Nanobody edits against outer membrane porin F from Kordia

The target is outer membrane porin F from Kordia, and the binder is a nanobody.

Target sequence, possibly one domain of the full protein: MKKLNFILILSCFFFVGKVFSQDHSEKIDALAEQLKFKSSISLELKKESVDVLDTIANILKTTSYTYNIESHSGMRGKSSDNLIKTQKRAIIIKKALVKRGINPSRLNTVGFGETSPKTSMPNTRGRSWNERIELIKKE

Starting nanobody, with residues counted straight along the chain: DVQLQESGGGLVQAGGSLRLSCAASGSLSSFDSVGWWRQAPGKEREFVARIYGGSTTRLADSVKGRFTISIDSAENTLALQMNRLKPEDTAVYYCFALGVNGYWGQGTQVTVSS

Predicted starting complex, target first:
């Protein structure tokens, strides 16, 4: 009897979990905003990003959605250099999530360089609004 | 090294169409994104269109509704269909492929006469 009830609960949780996970976008957005590289030119993540990646990976394991890992840069430097840097950063985030158990087929990478700025508004806390990582759910 | 080779450029009247093609020496599906950039005389190279995330397309605002980007997997070519061309579209068009490394073609000239 307990096994049958446990299977029923797992089945219900699985369907309910898929419905609830569609609302995780705000939490993933907030977490992705905390992902930081050591400097504007670095390909090394800050140590604080490790815990953030753990949390993101745990959320991603609750669903089967595919995500685009978008990396963006500010306007400084040559456009072609920014394109390559942002692509490499996106790949680094993908590898980190794959290491945490996410299937690589669920994660696409795209470096935008500076071609998709968030806004021209100044960053009041020294954080660049345009230099960022985003995880965008694919439909 | 991956080599990219553009073709299909030329001279066309305003309102006309051209189809650009880019052949790659390696599989285009192995890259995280592929696309087209252009450079007009005296200007910096600017984004035109790309495919990423398997099948997601993005076009620059200046070409939306006029240009279409596609991949022919069987021929291993990237295409840019350019319709309702304007003199402002005059540029050298470059194919690019982006993965761990980035690769650019040599470019093909598109000239739109008024």
């Amino acid at each position: 009897m307990k096994k049958l009830n446990f299977i029923l609960i797992l089945s219900c949780f699985f369907f309910v979990g898929k419905v609830f996970s569609q609302d995780h976008s705000e939490k993933i957005d907030a977490l992705a905003e905390q992902l930081k590289f050591k400097s504007s030119i670095s390909l090394e993540l800050k140590k604080e990003s490790v815990d953030v990646l753990d949390t993101i990976a745990n959320i991603l394991k609750t669903t089967s959605y595919t995500y685009n890992i978008e990396s963006h840069s500010g306007m400084r430097g040559k456009s072609s250099d920014n394109l390559i840097k942002t692509q490499k950063r996106a790949i680094i985030i993908k590898k980190a999530l794959v290491k945490r158990g996410i299937n690589p087929s669920r994660l696409n990478t795209v470096g935008f360089g500076e071609t998709s700025p968030k806004t021209s508004m100044p960053n009041t806390r020294g954080r660049s609004w345009n230099e960022r990582i985003e995880l965008i759910k694919k439909e | 090294d991956v080599q990219l080779q553009e073709s299909g450029g030329g001279l066309v009247q305003a309102g006309g169409s051209l189809r650009l093609s880019c052949a790659a020496s390696g599989s285009l599906s192995s890259f995280d994104s592929v696309g087209w950039w252009r450079q007009a005389p005296g200007k910096e190279r600017e984004f035109v269109a790309r495919i990423y995330g398997g099948s997601t397309t993005r076009l620059a605002d200046s070409v939306k509704g006029r240009f279409t980007i596609s991949i022919d997997s069987a021929e291993n070519t990237l295409a840019l269909q350019m319709n309702r061309l304007k003199p402002e579209d005059t540029a050298v068009y470059y194919c690019f492929a982006l993965g761990v490394n980035g690769y650019w073609g040599q470019g093909t000239q598109v000239t739109v006469s008024s």

Everything said here about structure and binding is a structure prediction model's estimate, presumably a reasonable one, and none of it has been measured.

The first design carries two edits in CDR2, tyrosine 52 to glutamine and threonine 56 to leucine. Together they are predicted to be harmful, so the starting nanobody remains the current lead. In the lead, the binder's Tyr52 lies against the target's Val110 and Phe112, while Thr56 has no steady contact with the target. With the edits in place, the model doesn't settle on a placement for either residue. A likely reason is that glutamine is polar and has no aromatic ring to offer Val110 and Phe112, though the change at 56 can't be ruled out as a contributor.

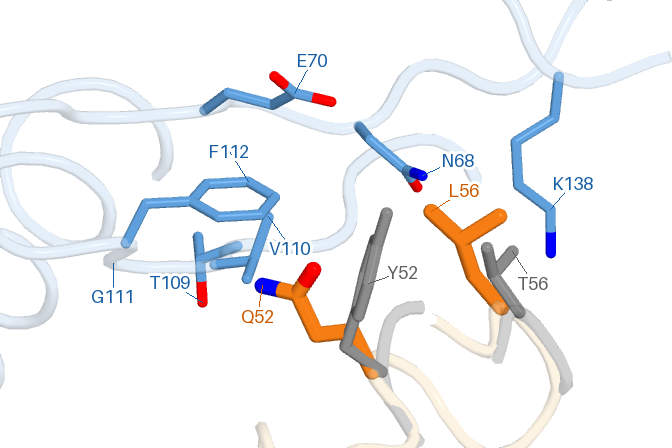
Tyrosine 52 to glutamine and threonine 56 to leucine, near target residues Val110, Phe112 and Lys138, with the old side chain in gray, the new one in orange, the target in blue, and the variant laid onto the earlier design's pose. Throughout, dashed lines are the polar contacts of just the one model drawn; the description keeps to bonds found in a majority of the models.

The next design combines aspartate 32 to asparagine in CDR1 with arginine 58 to glutamine in CDR2. The pair is predicted to be helpful, and both edits carry forward in the new current lead. Asn32 keeps everything Asp32 had: hydrogen bonds to the target's Gln87 and Thr109, and packing against Gln87. Asparagine is about the same size as aspartate but uncharged, so this spot seems to need the polar group more than the charge. Gln58 still rests on Phe112 but gives up the hydrogen bond that Arg58 made to the backbone of Thr115. Nearby, the binder's Arg50 gains packing on Phe112 and a hydrogen bond to Thr115, while Trp37 loses its packing on Ser79. Which of the two edits brings the gain is not shown.

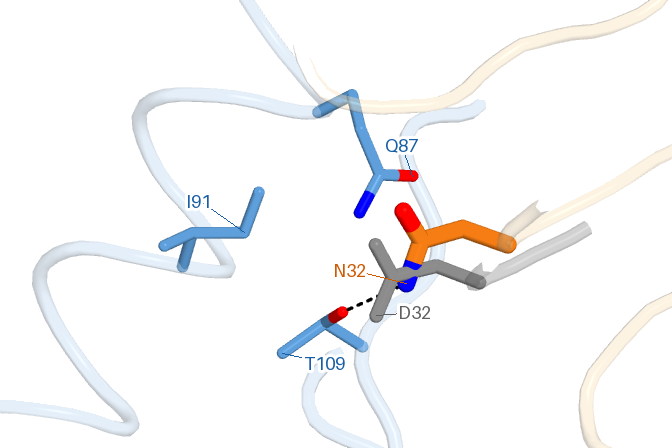
Aspartate 32 to asparagine, near target residues Gln87, Ile91 and Thr109.

Now two neighbors in CDR2 change, tyrosine 52 to leucine and glycine 53 to leucine. This combination is predicted to be very harmful, and the current lead stays as it was. Tyr52 had been packing on Val110 and Phe112, and Gly53 was only lightly in touch with Val110. Neither leucine gets a position the model trusts. Leucine is greasy enough for this patch but isn't aromatic, which may matter at 52; the added bulk at 53 could be just as much to blame.

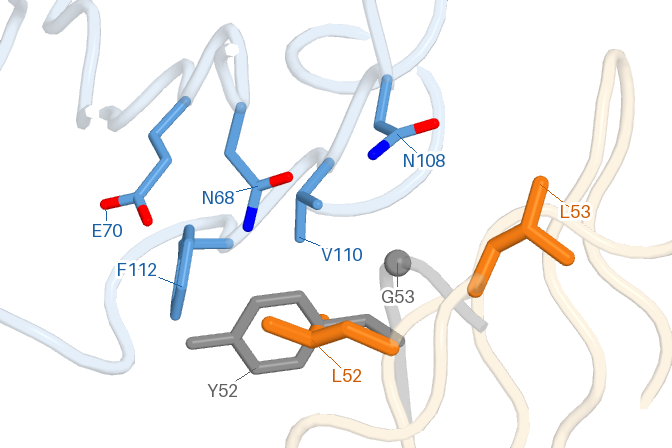
Tyrosine 52 to leucine and glycine 53 to leucine, near target residues Asn108, Val110 and Phe112.

The following design pairs tyrosine 52 to methionine with phenylalanine 96 to isoleucine in CDR3. It is expected to bind far less well than the current lead, which is kept. Before the edits, Tyr52 covers Val110 and Phe112, and Phe96 packs on the target's Leu83. Afterward the model can't place either new side chain with confidence. Methionine is flexible and nonpolar but, like glutamine and leucine, has no ring, so the loss of aromatic contact is a plausible cause. The share due to position 96 is unknown.

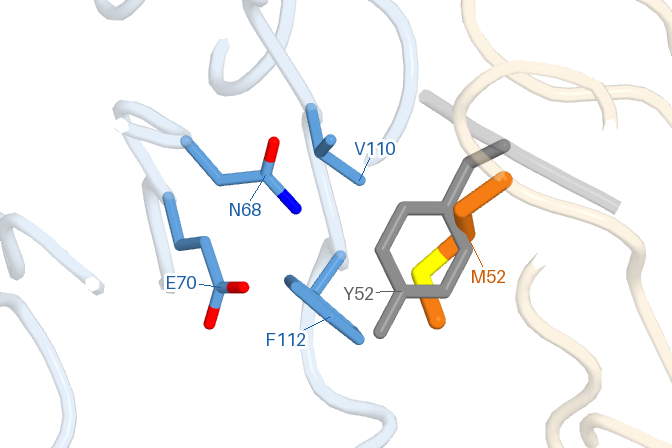
Tyrosine 52 to methionine, near target residues Val110 and Phe112.

One edit stands alone in the next design: asparagine 32 to tyrosine, in CDR1. The prediction is that it is very harmful, and the current lead keeps its asparagine. Asn32 hydrogen-bonds to Gln87 and Thr109 and packs on Gln87, whereas Tyr32 has no reliable placement at all. Tyrosine can also form hydrogen bonds, so its much larger size is the likelier problem. Aspartate and asparagine, both compact, are each placed here with the same contacts.

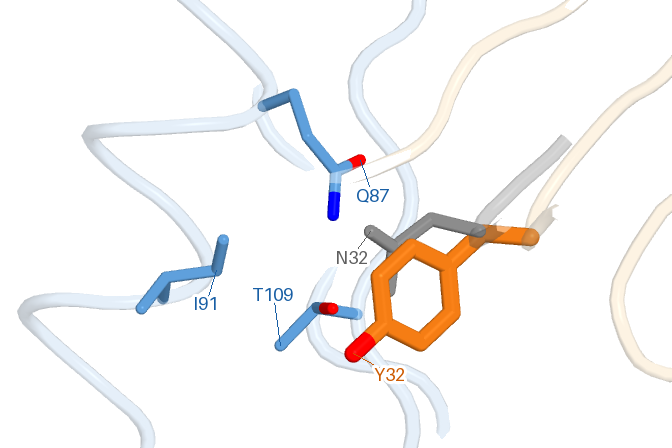
Asparagine 32 to tyrosine, near target residues Gln87, Ile91 and Thr109.

Two CDR3 edits come next, phenylalanine 96 to arginine and leucine 98 to phenylalanine. As a pair they are predicted to be very harmful, and neither is carried forward. In the current lead, Phe96 packs on Leu83, and Leu98 sits against Leu83, Ile84 and Gln87. The predicted pose of both replacements is uncertain. Arginine puts a positive charge where a nonpolar side chain had faced a leucine, a probable mismatch, but the bulkier ring at 98 may contribute too.

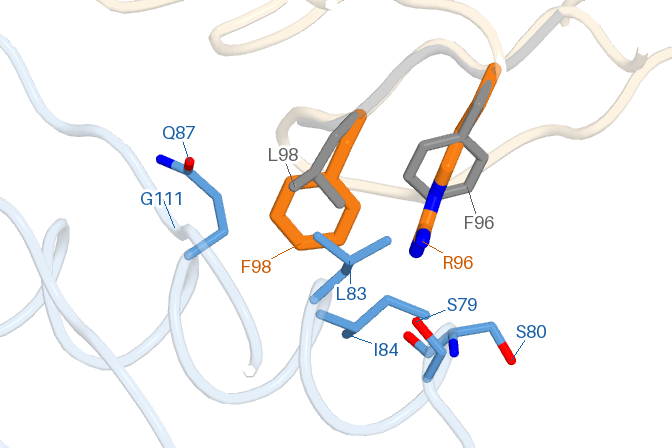
Phenylalanine 96 to arginine and leucine 98 to phenylalanine, near target residues Leu83, Ile84 and Gln87, with the variant laid onto the earlier design's pose.

Another design joins glutamine 58 to histidine in CDR2 with glycine 102 to tyrosine in CDR3. These edits are predicted to be very harmful in combination, leaving the current lead unchanged. Gln58 packs on Phe112, and Gly102 just grazes Ile84. Neither His58 nor Tyr102 is placed with any certainty. Going from glycine to tyrosine adds a great deal of bulk, which may not fit, but the design doesn't separate that from the histidine.

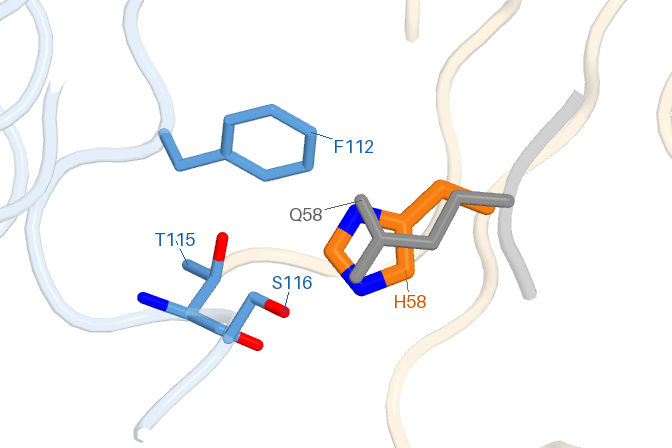
Glutamine 58 to histidine, near target residues Phe112, Thr115 and Ser116.

Here the edits are valine 100 to tryptophan and asparagine 101 to aspartate, side by side in CDR3. They are predicted to be helpful together, and both enter the new current lead. Val100 made only light contact with Ile84, Lys88 and Ile91; Trp100 packs firmly on Lys88 and Ile91. Asn101 had no steady contact, and Asp101 now lightly meets Lys88. The large aromatic side chain probably covers more of this helix surface, and a negative charge near a lysine is at least compatible. The two effects aren't isolated from each other.

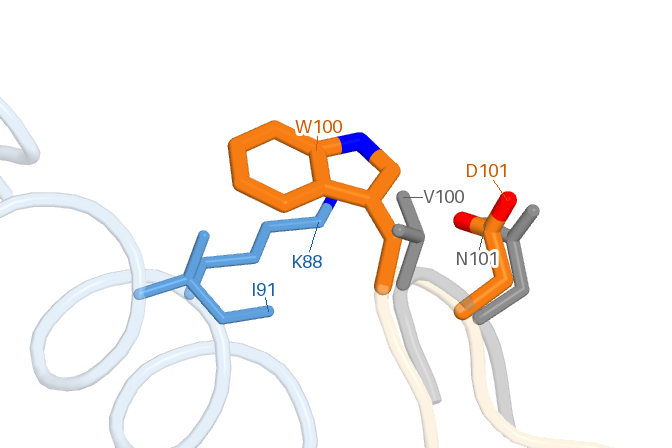
Valine 100 to tryptophan and asparagine 101 to aspartate, near target residues Lys88 and Ile91.

A single edit follows, leucine 98 to arginine in CDR3. It is predicted to be very harmful, so Leu98 stays in the current lead. That leucine packs on Leu83, Ile84 and Gln87, while Arg98 finds no dependable position. Since nothing else changes, the outcome belongs to this edit, and the likely reason is that a charged side chain suits a contact with Leu83 and Ile84 poorly.

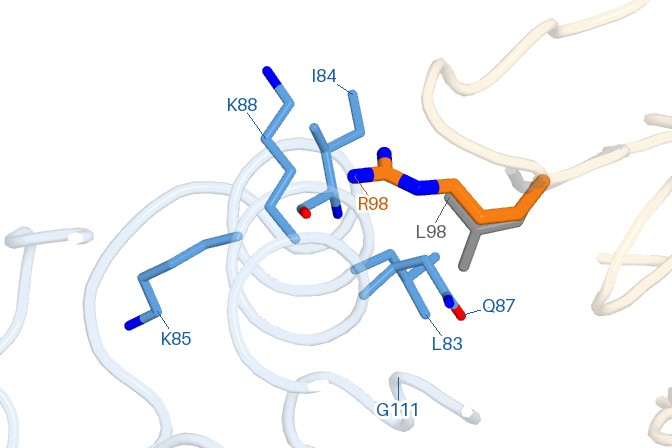
Leucine 98 to arginine, near target residues Leu83, Ile84, Gln87 and Lys88, with the variant laid onto the earlier design's pose.

Phenylalanine 96 to arginine now appears with leucine 98 to serine. The two are predicted to be very harmful together, and the current lead holds. The lead's Phe96 packs on Leu83 and its Leu98 on Leu83, Ile84 and Gln87; the modelled positions of Arg96 and Ser98 can't be relied on. Both edits replace nonpolar side chains with polar ones, which probably weakens the match to Leu83 and Ile84, though their shares can't be divided.

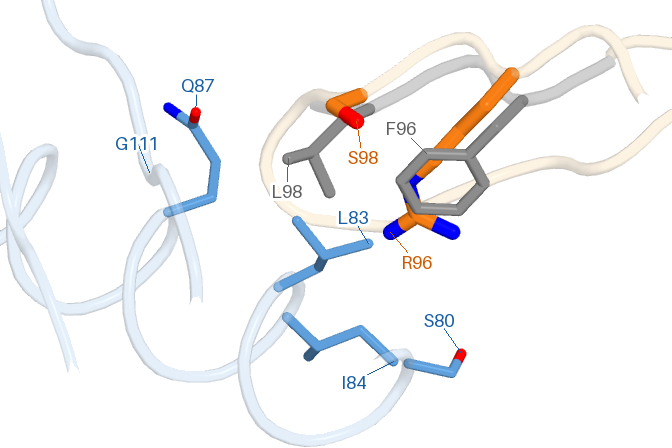
Phenylalanine 96 to arginine and leucine 98 to serine, near target residues Leu83, Ile84 and Gln87.

In the next design, tryptophan 100 becomes serine and aspartate 101 becomes glycine. Making both edits is predicted to be very harmful, and the current lead retains Trp100 and Asp101. Trp100 had packed on Lys88 and Ile91, but Ser100 only brushes Lys88. Asp101's light contact with Lys88 disappears with glycine. Serine is probably too small to replace the tryptophan's coverage. This fits the earlier gain at these positions, but again the pair moves together.

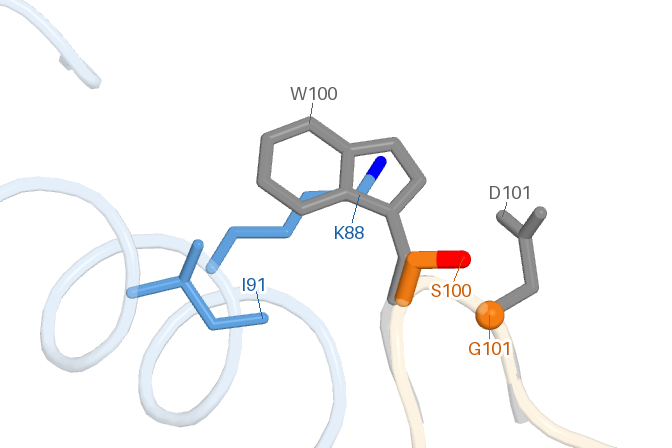
Tryptophan 100 to serine and aspartate 101 to glycine, near target residues Lys88 and Ile91.

Arginine 50 to threonine, in CDR2, is now combined with leucine 98 to serine. The outcome is predicted to be very harmful, and the current lead is unchanged. Arg50 packs on Phe112 and hydrogen-bonds to Thr115, and Leu98 packs on Leu83, Ile84 and Gln87. Neither replacement is confidently positioned. Both are smaller than what they replace, so lost reach and lost nonpolar surface are reasonable suspects, with no way to rank them.

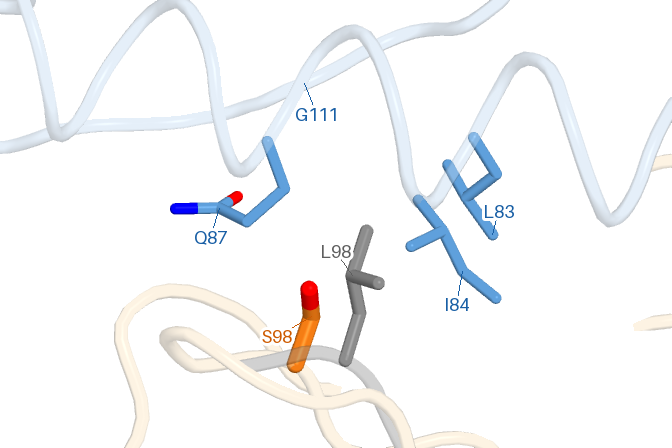
Leucine 98 to serine, near target residues Leu83, Ile84 and Gln87.

The following design has one edit, phenylalanine 96 to leucine. It is predicted to be helpful and becomes part of the new current lead. The contacts don't explain why: Phe96 packed on Leu83, Leu96 touches it only lightly, and the binder's Trp104 loses its packing on Ser80. What the result does suggest is that position 96 doesn't need an aromatic ring.

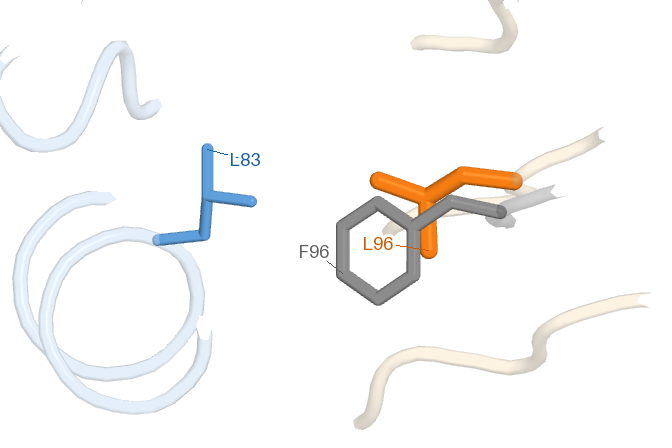
Phenylalanine 96 to leucine, near target residue Leu83.

Two adjacent CDR2 glycines change next, glycine 53 to threonine and glycine 54 to leucine. The pair is predicted to be helpful, and both edits join the new current lead. Gly53 loses its backbone hydrogen bond to Lys138, but Thr53 packs on Asn108, a contact that may come from having a side chain there at all. Leu54 has no steady contact, where Gly54 had lightly touched Lys138. Elsewhere, Trp37 gains packing on Ser79 and Ser80. Arg50 trades its contacts with Phe112 and Thr115 for a hydrogen bond to the backbone of Gly111, and Asn32 loses its hydrogen bond to Gln87. No one contact accounts for the gain, and the edits aren't separated.

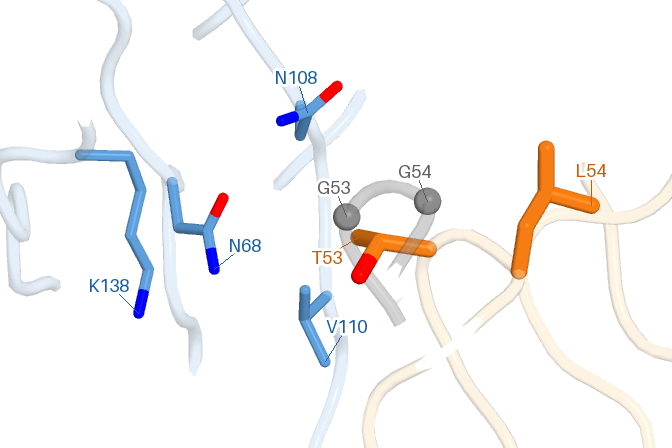
Glycine 53 to threonine and glycine 54 to leucine, near target residues Asn108, Val110 and Lys138.

The next design holds arginine 50 to tyrosine and leucine 96 to proline. Together they are predicted to be very harmful, and the current lead is kept. Tyr50 does pack on Phe112 and Thr115, but Arg50's hydrogen bond to the backbone of Gly111 is gone, and Pro96 loses the light contact with Leu83. Around them, Asn32 drops its hydrogen bond to Thr109 and its packing on Gln87 and leans on Asn108 instead, while Tyr52 no longer packs on Val110. New contacts form from Glu44 to Lys78 and from Trp104 to Leu83. The added packing apparently doesn't make up for the lost polar contacts, though the proline may share the blame.

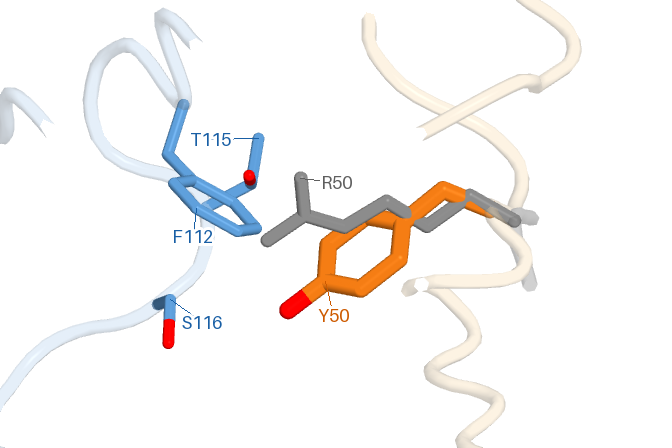
Arginine 50 to tyrosine, near target residues Phe112, Thr115 and Ser116, with the old binder laid onto the new pose.

The best design overall is therefore the one that gained Thr53 and Leu54. It also carries Asn32, Gln58, Leu96, Trp100 and Asp101, and it is predicted to be far better than the starting nanobody.

Sequence of the best design: DVQLQESGGGLVQAGGSLRLSCAASGSLSSFNSVGWWRQAPGKEREFVARIYTLSTTQLADSVKGRFTISIDSAENTLALQMNRLKPEDTAVYYCLALGWDGYWGQGTQVTVSS

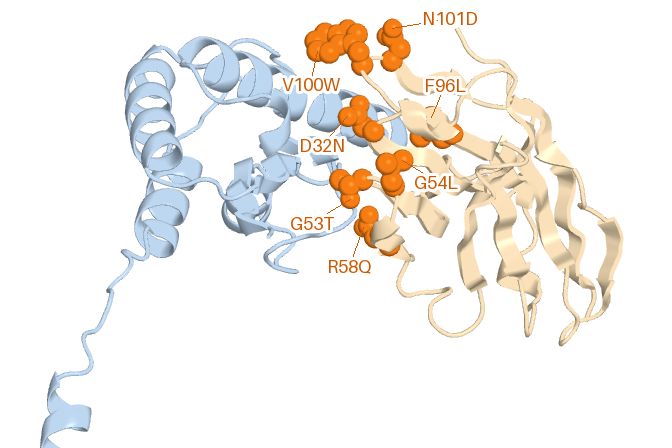
The whole final complex, with the target in pale blue, the binder in pale orange, and the side chains that differ from the start as orange spheres.

What does this target want from a binder? The predictions favor a nonpolar side chain of leucine's size at position 98, against Leu83, Ile84 and Gln87. Arginine alone fails there, and phenylalanine and serine fail in company with other edits. At position 32 they favor a compact polar residue facing Gln87 and Thr109, and disfavor tyrosine. Tyrosine looks best at 52, over Val110 and Phe112, since glutamine, leucine and methionine all do worse, though never as the only edit. Arginine looks worth keeping at 50 for its hydrogen bonds around Gly111 and Thr115; threonine and tyrosine both fail, each alongside a second edit.

Tryptophan at 100 with aspartate at 101 suits Lys88 and Ile91, judged as a pair. Position 96 accepts phenylalanine and does better with leucine, while arginine, isoleucine and proline appear only in combinations that fail. Glutamine at 58 and threonine at 53 belong to favorable pairs, so their own worth is less certain. Trp37, Phe47 and Trp104 also touch the target, but they are never changed, so their importance is untested. The things to avoid are charge at 98, bulk at 32 and, more tentatively, the loss of the ring at 52.